# Side-chain substitutions in a minibinder for a phosphoribosyltransferase domain-containing protein

The target was a phosphoribosyltransferase domain-containing protein from Bacteroidota.

Target sequence: MSRWNKIILIADDFVSLLFPRLCQACNEPLVRNEKLICTSCMMDIPRTGYHLQRDNPLEKKFYGRCYIQKAAAWTYYRQGGKAQKLIYRLKYGGIRPLGHFLGGLYGNVLKSSGFNEDLYCILAVPLHRSKEKKRGFNQSTLIAEGMAKTMGIPYINNIIIRTKASETQTNKHRYDRWENVEGIFSVINTADIKDKHVLLVDDVITTGSTIEACTAELLKIKGVKVSVAAIATAEK

Starting minibinder sequence: SERLRRFLPRFARFVEDNQREHRRLTQRIMDGVDPEETGERLRDLEREKTARAFLYAIELVEIQEEIEAEAAARQ

In silico complex, binder last:
């Protein structure tokens, strides 16, 4: 074995000692069977059960605003709660495997209940352009990829996108306001999902305004049905 | 050897100090205390400790080579 290869092997061991395995919800050390969230936090995080319940509070957020088939979220988004801690760790701590882990976890729950049986594919809510550049990833994409793996239906990118202000020569100030508010969504590759039932995924649903804007664009495609899933939703 | 005897407690303190700071920064992120700025600090810490882990690995290999050379000279 070369001297350099020996150094690399030792350095890998030293790196592993310097990166503690911490629960992403409580910051306590993980034990050998725990991956990213400790058993105590897994038991403590409240489940909504919304995937099992028609007319649940999350679905009701969209009544009278946009037409969705069904909606579910794994847990509640509460100030100082475990869901907020997990989302902050994902967004600002850069723990990309956490997105795949949470998505995969909820994807298994959704599959076990049959929530996925009428779904064709999974789409992710596009992240605001400035945030994706700064963060380097879209957390909703990671969650959607994890859900796709465990639900057994594909994640498809490049269907719902954020529209650039490509017409700045005509009205620059108006386009600047749009980028500062919700952003503008549009749909592409529409033949790929015509007449299909899609699952739109976001990390957190609070007011539902982002989901509403995305759904309005998706429903312009002939025959498309939209359902919604998130890791967490606000209790309103 | 004396070099190995000094290396071990120095490396242990480095590991303890870095694990403590890592946990402090992750706690601040989870609590929402300047989470974007704290996230940048955490990435800096991660790069710094990775680089230093390589320096410690090089030093340990040097110490092992010295021990082997001393053992060979006795034969």
């Amino acid at each position: 074995m070369s001297r350099w290869n020996k150094i690399i092997l030792i350095a890998d061991d030293f790196v592993s000692l310097l990166f503690p395995r911490l629960c992403q919800a409580c910051n306590e050390p993980l034990v050998r069977n725990e991956k990213l969230i400790c058993t105590s936090c897994m038991m403590d995080i409240p489940r909504t059960g919304y995937h099992l319940q028609r007319d649940n509070p999350l679905e009701k957020k969209f009544y009278g605003r946009c037409y969705i088939q069904k909606a579910a979220a794994w847990t509640y988004y509460r100030q100082g709660g475990k869901a907020q801690k997990l989302i902050y760790r994902l967004k600002y701590g850069g723990i990309r495997p956490l997105g795949h882990f949470l998505g995969g976890l909820y994807g298994n729950v959704l599959k076990s209940s049959g929530f996925n049986e009428d779904l064709y594919c999974i789409l992710a809510v596009p992240l605001h352009r400035s945030k994706e550049k700064k963060r380097g990833f879209n957390q909703s994409t990671l969650i959607a990829e994890g859900m796709a793996k465990t639900m057994g239906i594909p994640y498809i990118n490049n269907i719902i996108i954020r529209t650039k202000a490509s017409e700045t020569q005509t009205n620059k100030h108006r386009y600047d306001r749009w980028e500062n508010v919700e952003g503008i969504f549009s749909v592409i590759n529409t033949a790929d999902i015509k007449d299909k039932h899609v699952l739109l995924v976001d990390d957190v649903i609070t007011t539902g305004s982002t989901i509403e804007a995305c759904t309005a664009e998706l429903l312009k495609i002939k025959g498309v049905k939209v359902s919604v899933a998130a890791i967490a939703t606000a209790e309103k | 050897s004396e070099r190995l005897r000094r290396f071990l407690p120095r490396f242990a303190r480095f590991v303890e100090d870095n694990q403590r700071e890592h946990r402090r920064l992750t706690q601040r992120i989870m609590d929402g205390v300047d989470p974007e700025e704290t996230g940048e600090r955490l990435r800096d810490l991660e790069r710094e400790k990775t680089a230093r882990a390589f320096l410690y690995a090089i030093e340990l290999v040097e110490i092992q080579e010295e021990i082997e050379a001393e053992a060979a000279a006795r034969q």

Nothing here was measured: every structure and every outcome is a computed prediction.

## Around the target's Asn27 and Lys85

The first design combined T26R and A57V. The binder's Thr26, in helix 1, had hydrogen-bonded to the target's Asn27, while its Ala57, in helix 2, had nestled against the target's Ile10, Ala11 and Phe14. The prediction was a large loss of binding. No reliable placement of the binder emerged. Either larger side chain may have crowded its site, and the starting sequence remained the best design so far.

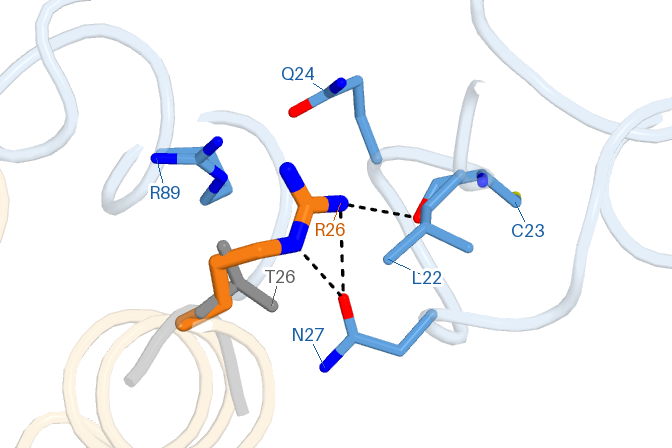
T26R beside the target's Leu22, Asn27 and Arg89, with the old side chain gray, the new one orange and target residues blue. In every panel, a dashed line is a polar contact in that particular model; the description keeps to bonds found in a majority of the models.

Next came D31N and P35D. The binder's Asp31 had formed a salt bridge with the target's Lys85, and its Pro35 had rested on the target's Tyr92. Following these substitutions, the target was expected to be bound less well than by the starting design. Both partners stayed in contact, but the salt bridge became a hydrogen bond. Losing the charge pair, or putting a carboxylate against an aromatic ring, could have been the cost.

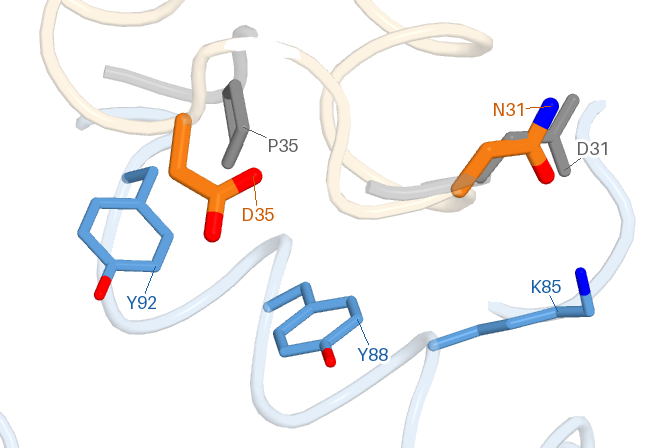
P35D and D31N with the target's Lys85, Tyr88 and Tyr92.

M30D was paired with A53W. The binder's Met30 had stretched across the target's Ala25, Cys26, Asn27, Lys85 and Arg89, and its Ala53 had touched the target's Phe14. In the model, the pair seemed to hurt binding badly, leaving no dependable complex to inspect. A short, charged aspartate probably could not replace methionine's nonpolar surface, even near positive residues, and tryptophan may not have fitted an alanine's space.

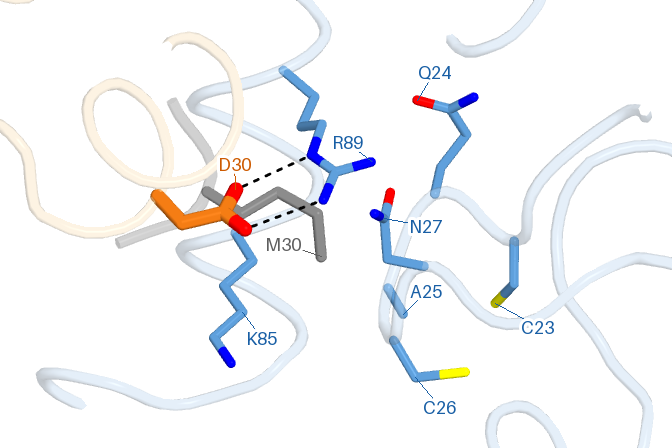
M30D among the target's Ala25, Cys26, Asn27, Lys85 and Arg89.

## Along the target's N-terminal helix

Another design carried F7A and E62L. The binder's Phe7 had leaned on the target's Phe14, whereas its Glu62 had only grazed the target's Arg3. Predicted affinity fell sharply relative to the starting design. The new alanine held no lasting contact, and the leucine stayed peripheral. Elsewhere, the binder's Phe54 and Glu65 lost packing against the target's Ile8 and Arg3, respectively. Removal of the aromatic ring was the likelier cause, though it was not tested alone.

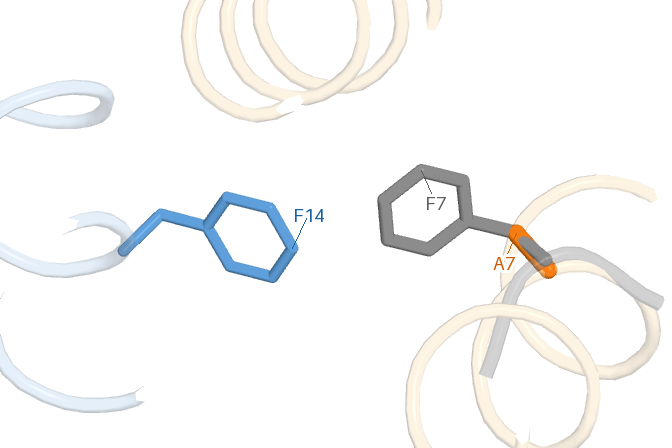
F7A opposite the target's Phe14.

Q27K and A53Q changed the binder's Gln27, which had hydrogen-bonded to the target's Asn27, and its Ala53, beside the target's Phe14. The computed result was reduced binding. The new glutamine kept that contact and added a hydrogen bond to the backbone of the target's Ala11, but the binder's Phe7 lost its hold on the target's Phe14. The new lysine lay near the target's Lys85, so repulsion between like charges may have outweighed any gain.

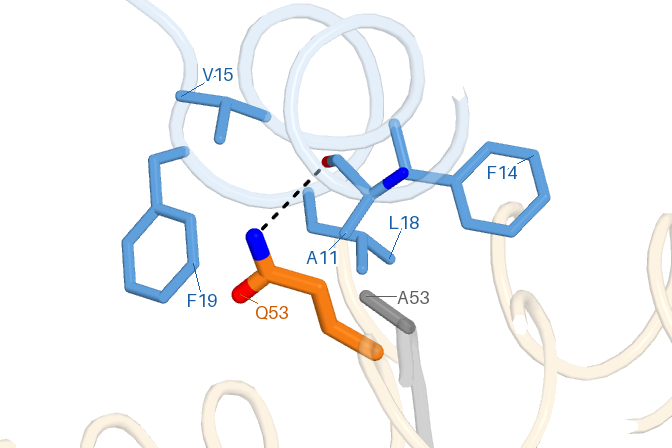
A53Q with the target's Ala11, Phe14, Val15 and Leu18.

Q19R and R43P replaced two residues that had hydrogen-bonded to the target's backbone, the glutamine at Leu17 and the arginine at Tyr92. After these changes, the target was predicted to be held more weakly. The binder adopted a different pose, in which its Arg19 had no stable partner and its Pro43 merely brushed the target's Met43. Proline lacks the backbone NH that a helix relies on, so it may have distorted helix 2.

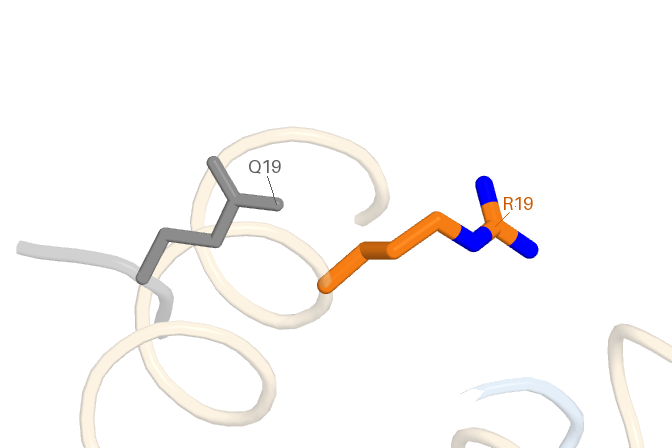
Q19R, with the old binder laid onto the new pose and no target residue near enough to draw.

A57E came with L60A. The binder's Ala57 and Leu60 had both lain against the target's Ile10 and Phe14, the alanine also meeting the target's Ala11. These substitutions appeared to damage modelled binding severely, and the binder found no convincing position. A plausible reading was that glutamate brought a charge onto a hydrophobic surface just as shortening the leucine uncovered part of it.

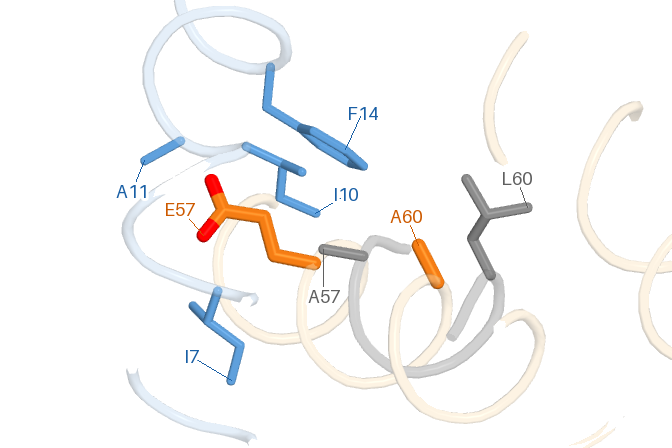
A57E and L60A facing the target's Ile7, Ile10, Ala11 and Phe14.

R43N and E65Y followed. The binder's Arg43 had reached the backbone of the target's Tyr92, and its Glu65 had lain along the target's Arg3 in a salt bridge. For this variant, computed affinity fell. The asparagine made no consistent contact, the tyrosine touched the target's Arg3 without pairing with its charge, and the binder's Phe54 parted from the target's Ile8. Either lost polar interaction could have mattered. The starting sequence was still the best design so far.

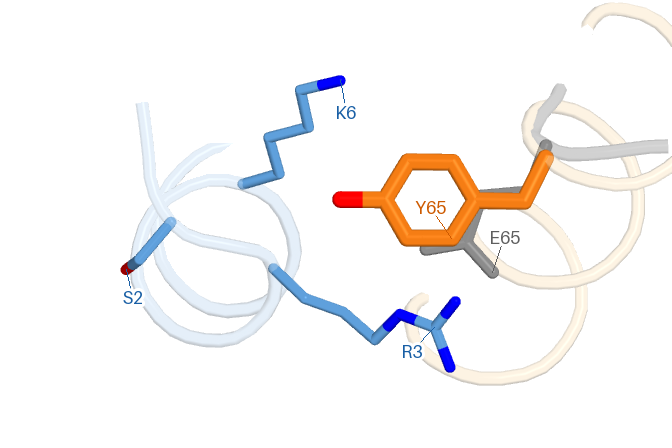
E65Y near the target's Ser2, Arg3 and Lys6.

## The target's Phe19 loop and its neighbours

R10S was combined with H22Y. The binder's Arg10 had had no regular partner on the target, while its His22 had touched the target's Pro20. The prediction was enhanced binding, and this became the best design so far.

The tyrosine spanned the target's Phe19, Pro20 and Leu22, while the serine stayed out of contact. The binder's Asn18 gained a hydrogen bond to the backbone of the target's Leu18, where the binder's Lys49 lost one, along with its packing. A larger aromatic ring probably suited this nonpolar stretch of loop, although the two substitutions were not separated. Both were carried forward.

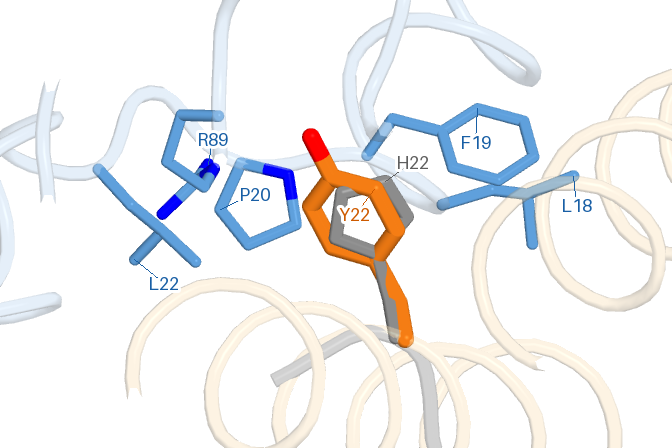
H22Y with the target's Phe19, Pro20 and Leu22.

N18Q and A53V were made on that new background. The binder's Asn18 had touched the target's Leu18 and bonded to its backbone, and its Ala53 had skimmed the target's N-terminal helix. With these substitutions, the target was expected to be bound worse than by the best design so far. The valine met the target's Ala11, Phe14 and Val15, but the glutamine shifted to the target's Phe19 without the hydrogen bond. Several helix 1 contacts rearranged, suggesting that added bulk had disturbed the fit.

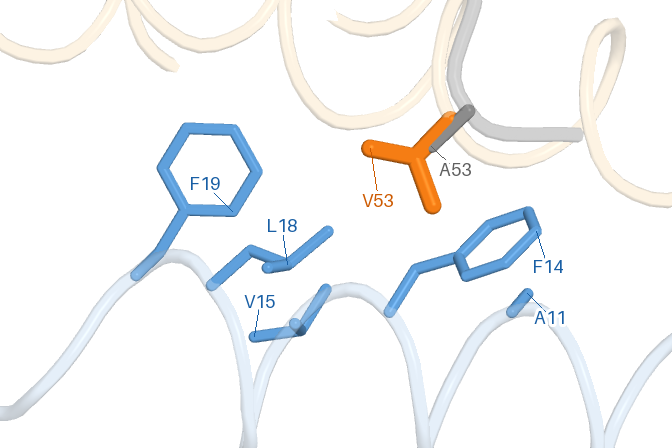
A53V beside the target's Ala11, Phe14 and Val15.

The next design held T26I and L45F. The binder's Thr26 had hydrogen-bonded to the target's Asn27 and touched the target's Arg89, while the binder's Leu45 had scarcely reached the target's Phe19. The pair seemed to help predicted binding, and both substitutions joined the best design so far.

The isoleucine gave up the hydrogen bond but lay against both former partners, and the phenylalanine made fuller contact with the target's Phe19. Either could have supplied the gain. A hydrogen bond at an interface replaces bonds to water, so well-fitted nonpolar surface can be worth more.

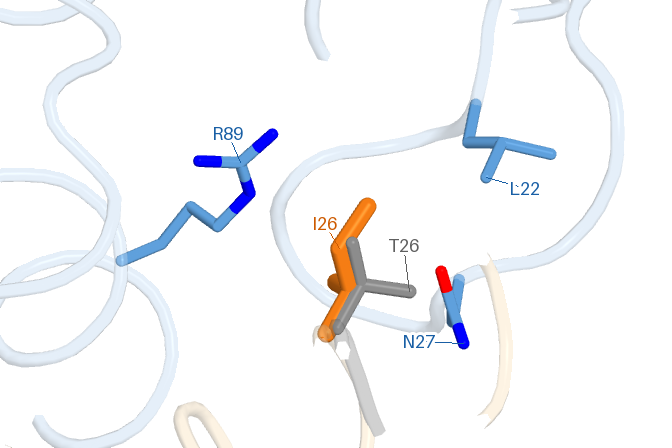
T26I among the target's Leu22, Asn27 and Arg89.

F11M and I29R altered the binder's Phe11, which had covered the target's Phe14 and Leu17, and its Ile29, which had sat against the target's Tyr88 and Tyr92. Modelled affinity dropped steeply. The methionine kept only the target's Phe14, the arginine hardly met the target's Tyr88, and the binder's Phe7, Ile26 and Met30 also lost contacts. Weaker hydrophobic packing in both regions was the likely explanation.

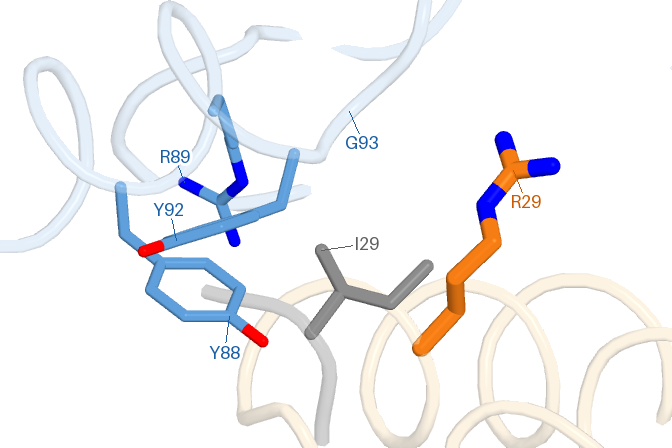
I29R with the target's Tyr88, Arg89 and Tyr92.

Q27I was tried with K49Y. The binder's Gln27 had hydrogen-bonded to the target's Asn27, and its Lys49 had lightly touched the target's Leu18 and Phe19. The calculation pointed to weaker binding. The isoleucine lost the hydrogen bond and gained little packing in return. The tyrosine bonded to the backbone of the target's Phe14 and lay against that residue, Val15 and Leu18. However, the binder's own Phe14, Val15 and Asn18 all lost packing against the target's Leu18, so the ring may have displaced useful contacts.

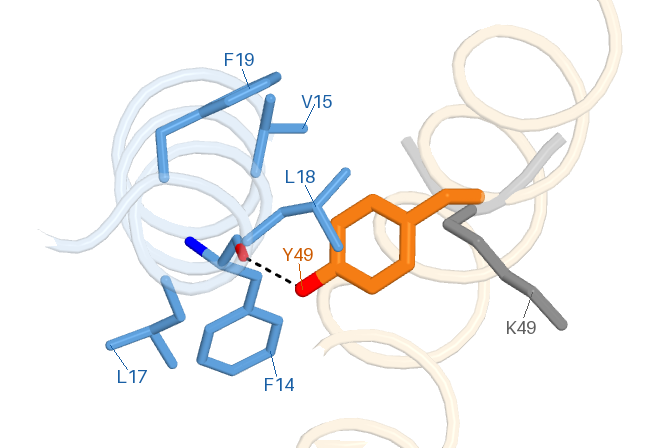
K49Y alongside the target's Phe14, Val15 and Leu18.

## Across the site, from the target's Arg3 to Tyr92

V15I and E65D were both conservative changes. The binder's Val15 had touched the target's Leu17 and Leu18, and its Glu65 had paired with the target's Arg3. Afterwards, the target was predicted to be bound about as well as by the best design so far, which was retained. The isoleucine kept the same partners, and the aspartate kept the salt bridge despite losing its packing. Together with E65Y, this suggested that charge mattered more than packing at binder position 65.

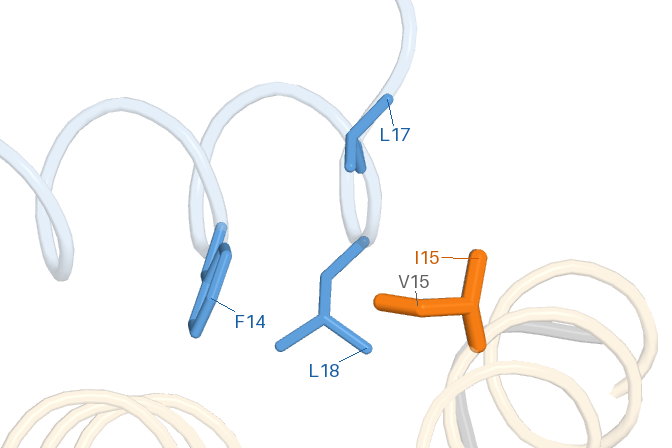
V15I near the target's Phe14, Leu17 and Leu18.

M30L and R43K revisited the binder's Met30, spread between the target's Asn27 loop and Lys85 helix, and its Arg43, by then only faintly touching the target's Tyr92. The pair seemed to make little difference to computed binding and was not kept. The leucine still met the target's Asn27, Lys85 and Arg89, though not Ala25 or Cys26, and the lysine had no steady partner. Unlike aspartate, leucine apparently preserved enough nonpolar bulk at position 30.

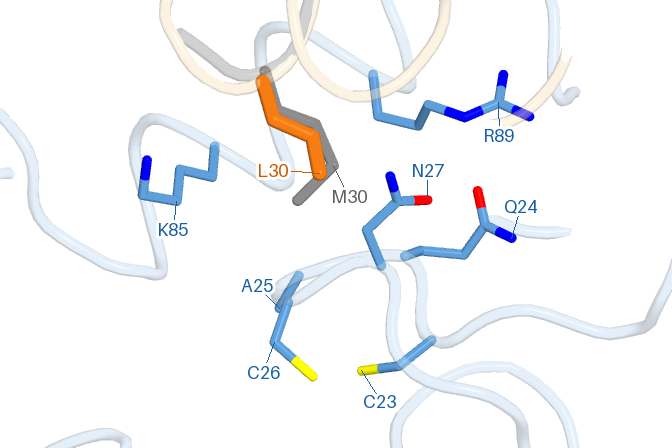
M30L with the target's Ala25, Cys26, Asn27, Lys85 and Arg89.

I26Y and E40Y replaced the binder's Ile26, which had fitted against the target's Asn27 and Arg89, and its Glu40, at the fringe of the target's Lys134. Predicted affinity fell a long way. The binder took up another pose, with its Tyr26 against the target's stretch from Asn33 to Thr39 and its Tyr40 just reaching the target's Met43. As with arginine earlier, the original site may have been too tight for a large residue at position 26.

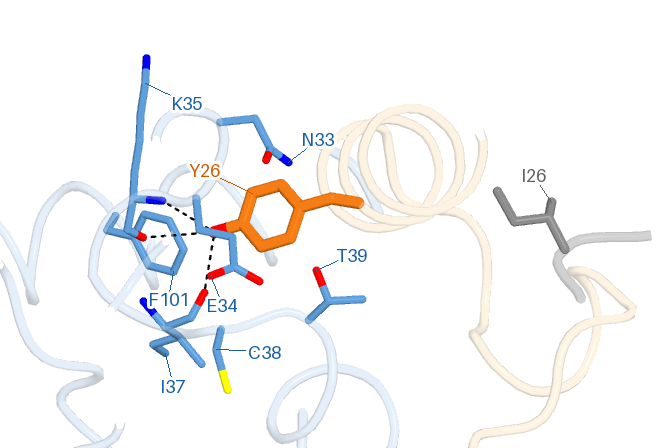
I26Y near the target's Asn33, Lys35, Ile37 and Thr39, with the old binder laid onto the new pose.

I26V and A57I shortened that same isoleucine and enlarged the binder's Ala57, which had faced the target's Ile10, Ala11 and Phe14. The predicted effect was much weaker binding. The valine kept the target's Asn27 and Arg89, and the new isoleucine even added the target's Ile7. Yet the binder's Phe7 and Tyr56 both came away from the target's Phe14. Bulk at position 57 may have wedged the helices apart, which would also fit the designs containing A57V and A57E.

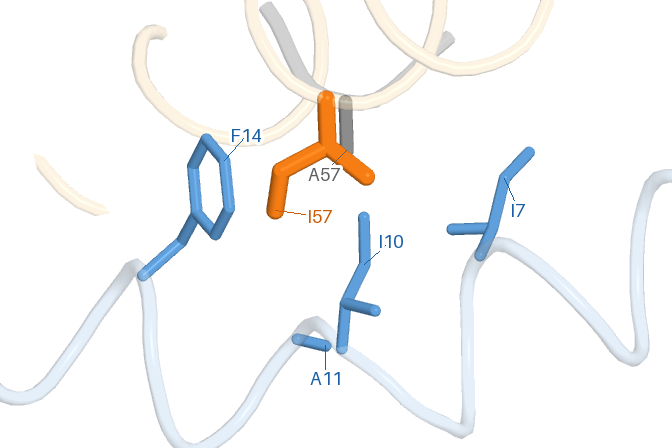
A57I facing the target's Ile7, Ile10, Ala11 and Phe14.

Q19R then returned, this time with R41E. The binder's Gln19 had bonded to the backbone of the target's Leu17 and touched the target's Pro20, while the binder's Arg41 had made no lasting contact. Following these changes, the target was expected to be bound about as well as before, and neither was adopted. The new arginine kept the glutamine's contacts and also reached the target's Leu18. That hinted that R43P had caused the earlier loss, although the backgrounds differed.

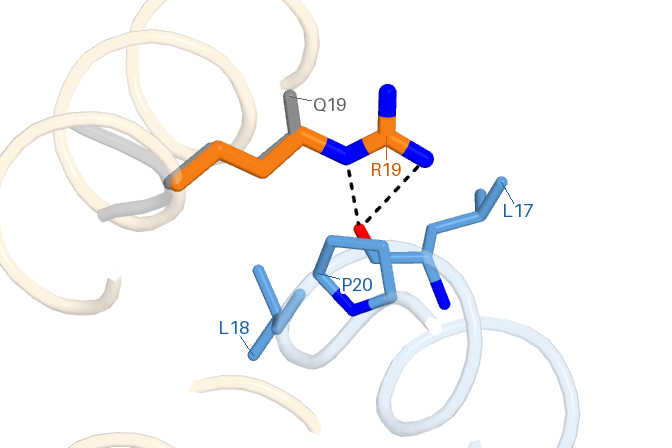
Q19R with the target's Leu17, Leu18 and Pro20.

## The whole interface

The best design overall carried R10S, H22Y, T26I and L45F. It was predicted to bind far better than the starting design, and its interface was modelled with confidence.

Final sequence: SERLRRFLPSFARFVEDNQREYRRLIQRIMDGVDPEETGERLRDFEREKTARAFLYAIELVEIQEEIEAEAAARQ

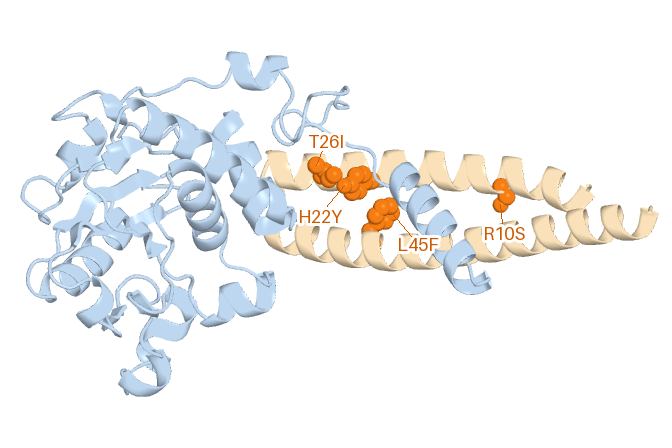
The final complex, with the target pale blue, the binder pale orange and the side chains that differ from the start as orange spheres.

Because substitutions always came in pairs, the preferences of single positions are inferences. The predictions favored a largely hydrophobic binder face. Its Phe7, Phe11, Tyr56, Ala57 and Leu60 surrounded the target's Phe14, and aromatic rings at binder positions 22 and 45 covered the loop around the target's Phe19. Toward the target's Asn27, Arg89 and Tyr92, they favored medium-sized nonpolar side chains: isoleucine at binder positions 26 and 29, and methionine or leucine at 30.

Around that face, the predictions favored keeping the hydrogen bonds of the binder's Asn18 and Gln27, and acidic residues at binder positions 31 and 65, opposite the target's Lys85 and Arg3. Position 15 accepted valine or isoleucine, and position 19 glutamine or arginine. They argued against enlarging the binder's Ala53 or Ala57, trimming its hydrophobic residues around the target's Phe14, placing charges at positions 26, 27, 29 or 30, putting tyrosine at 26 or 49, and introducing proline within helix 2.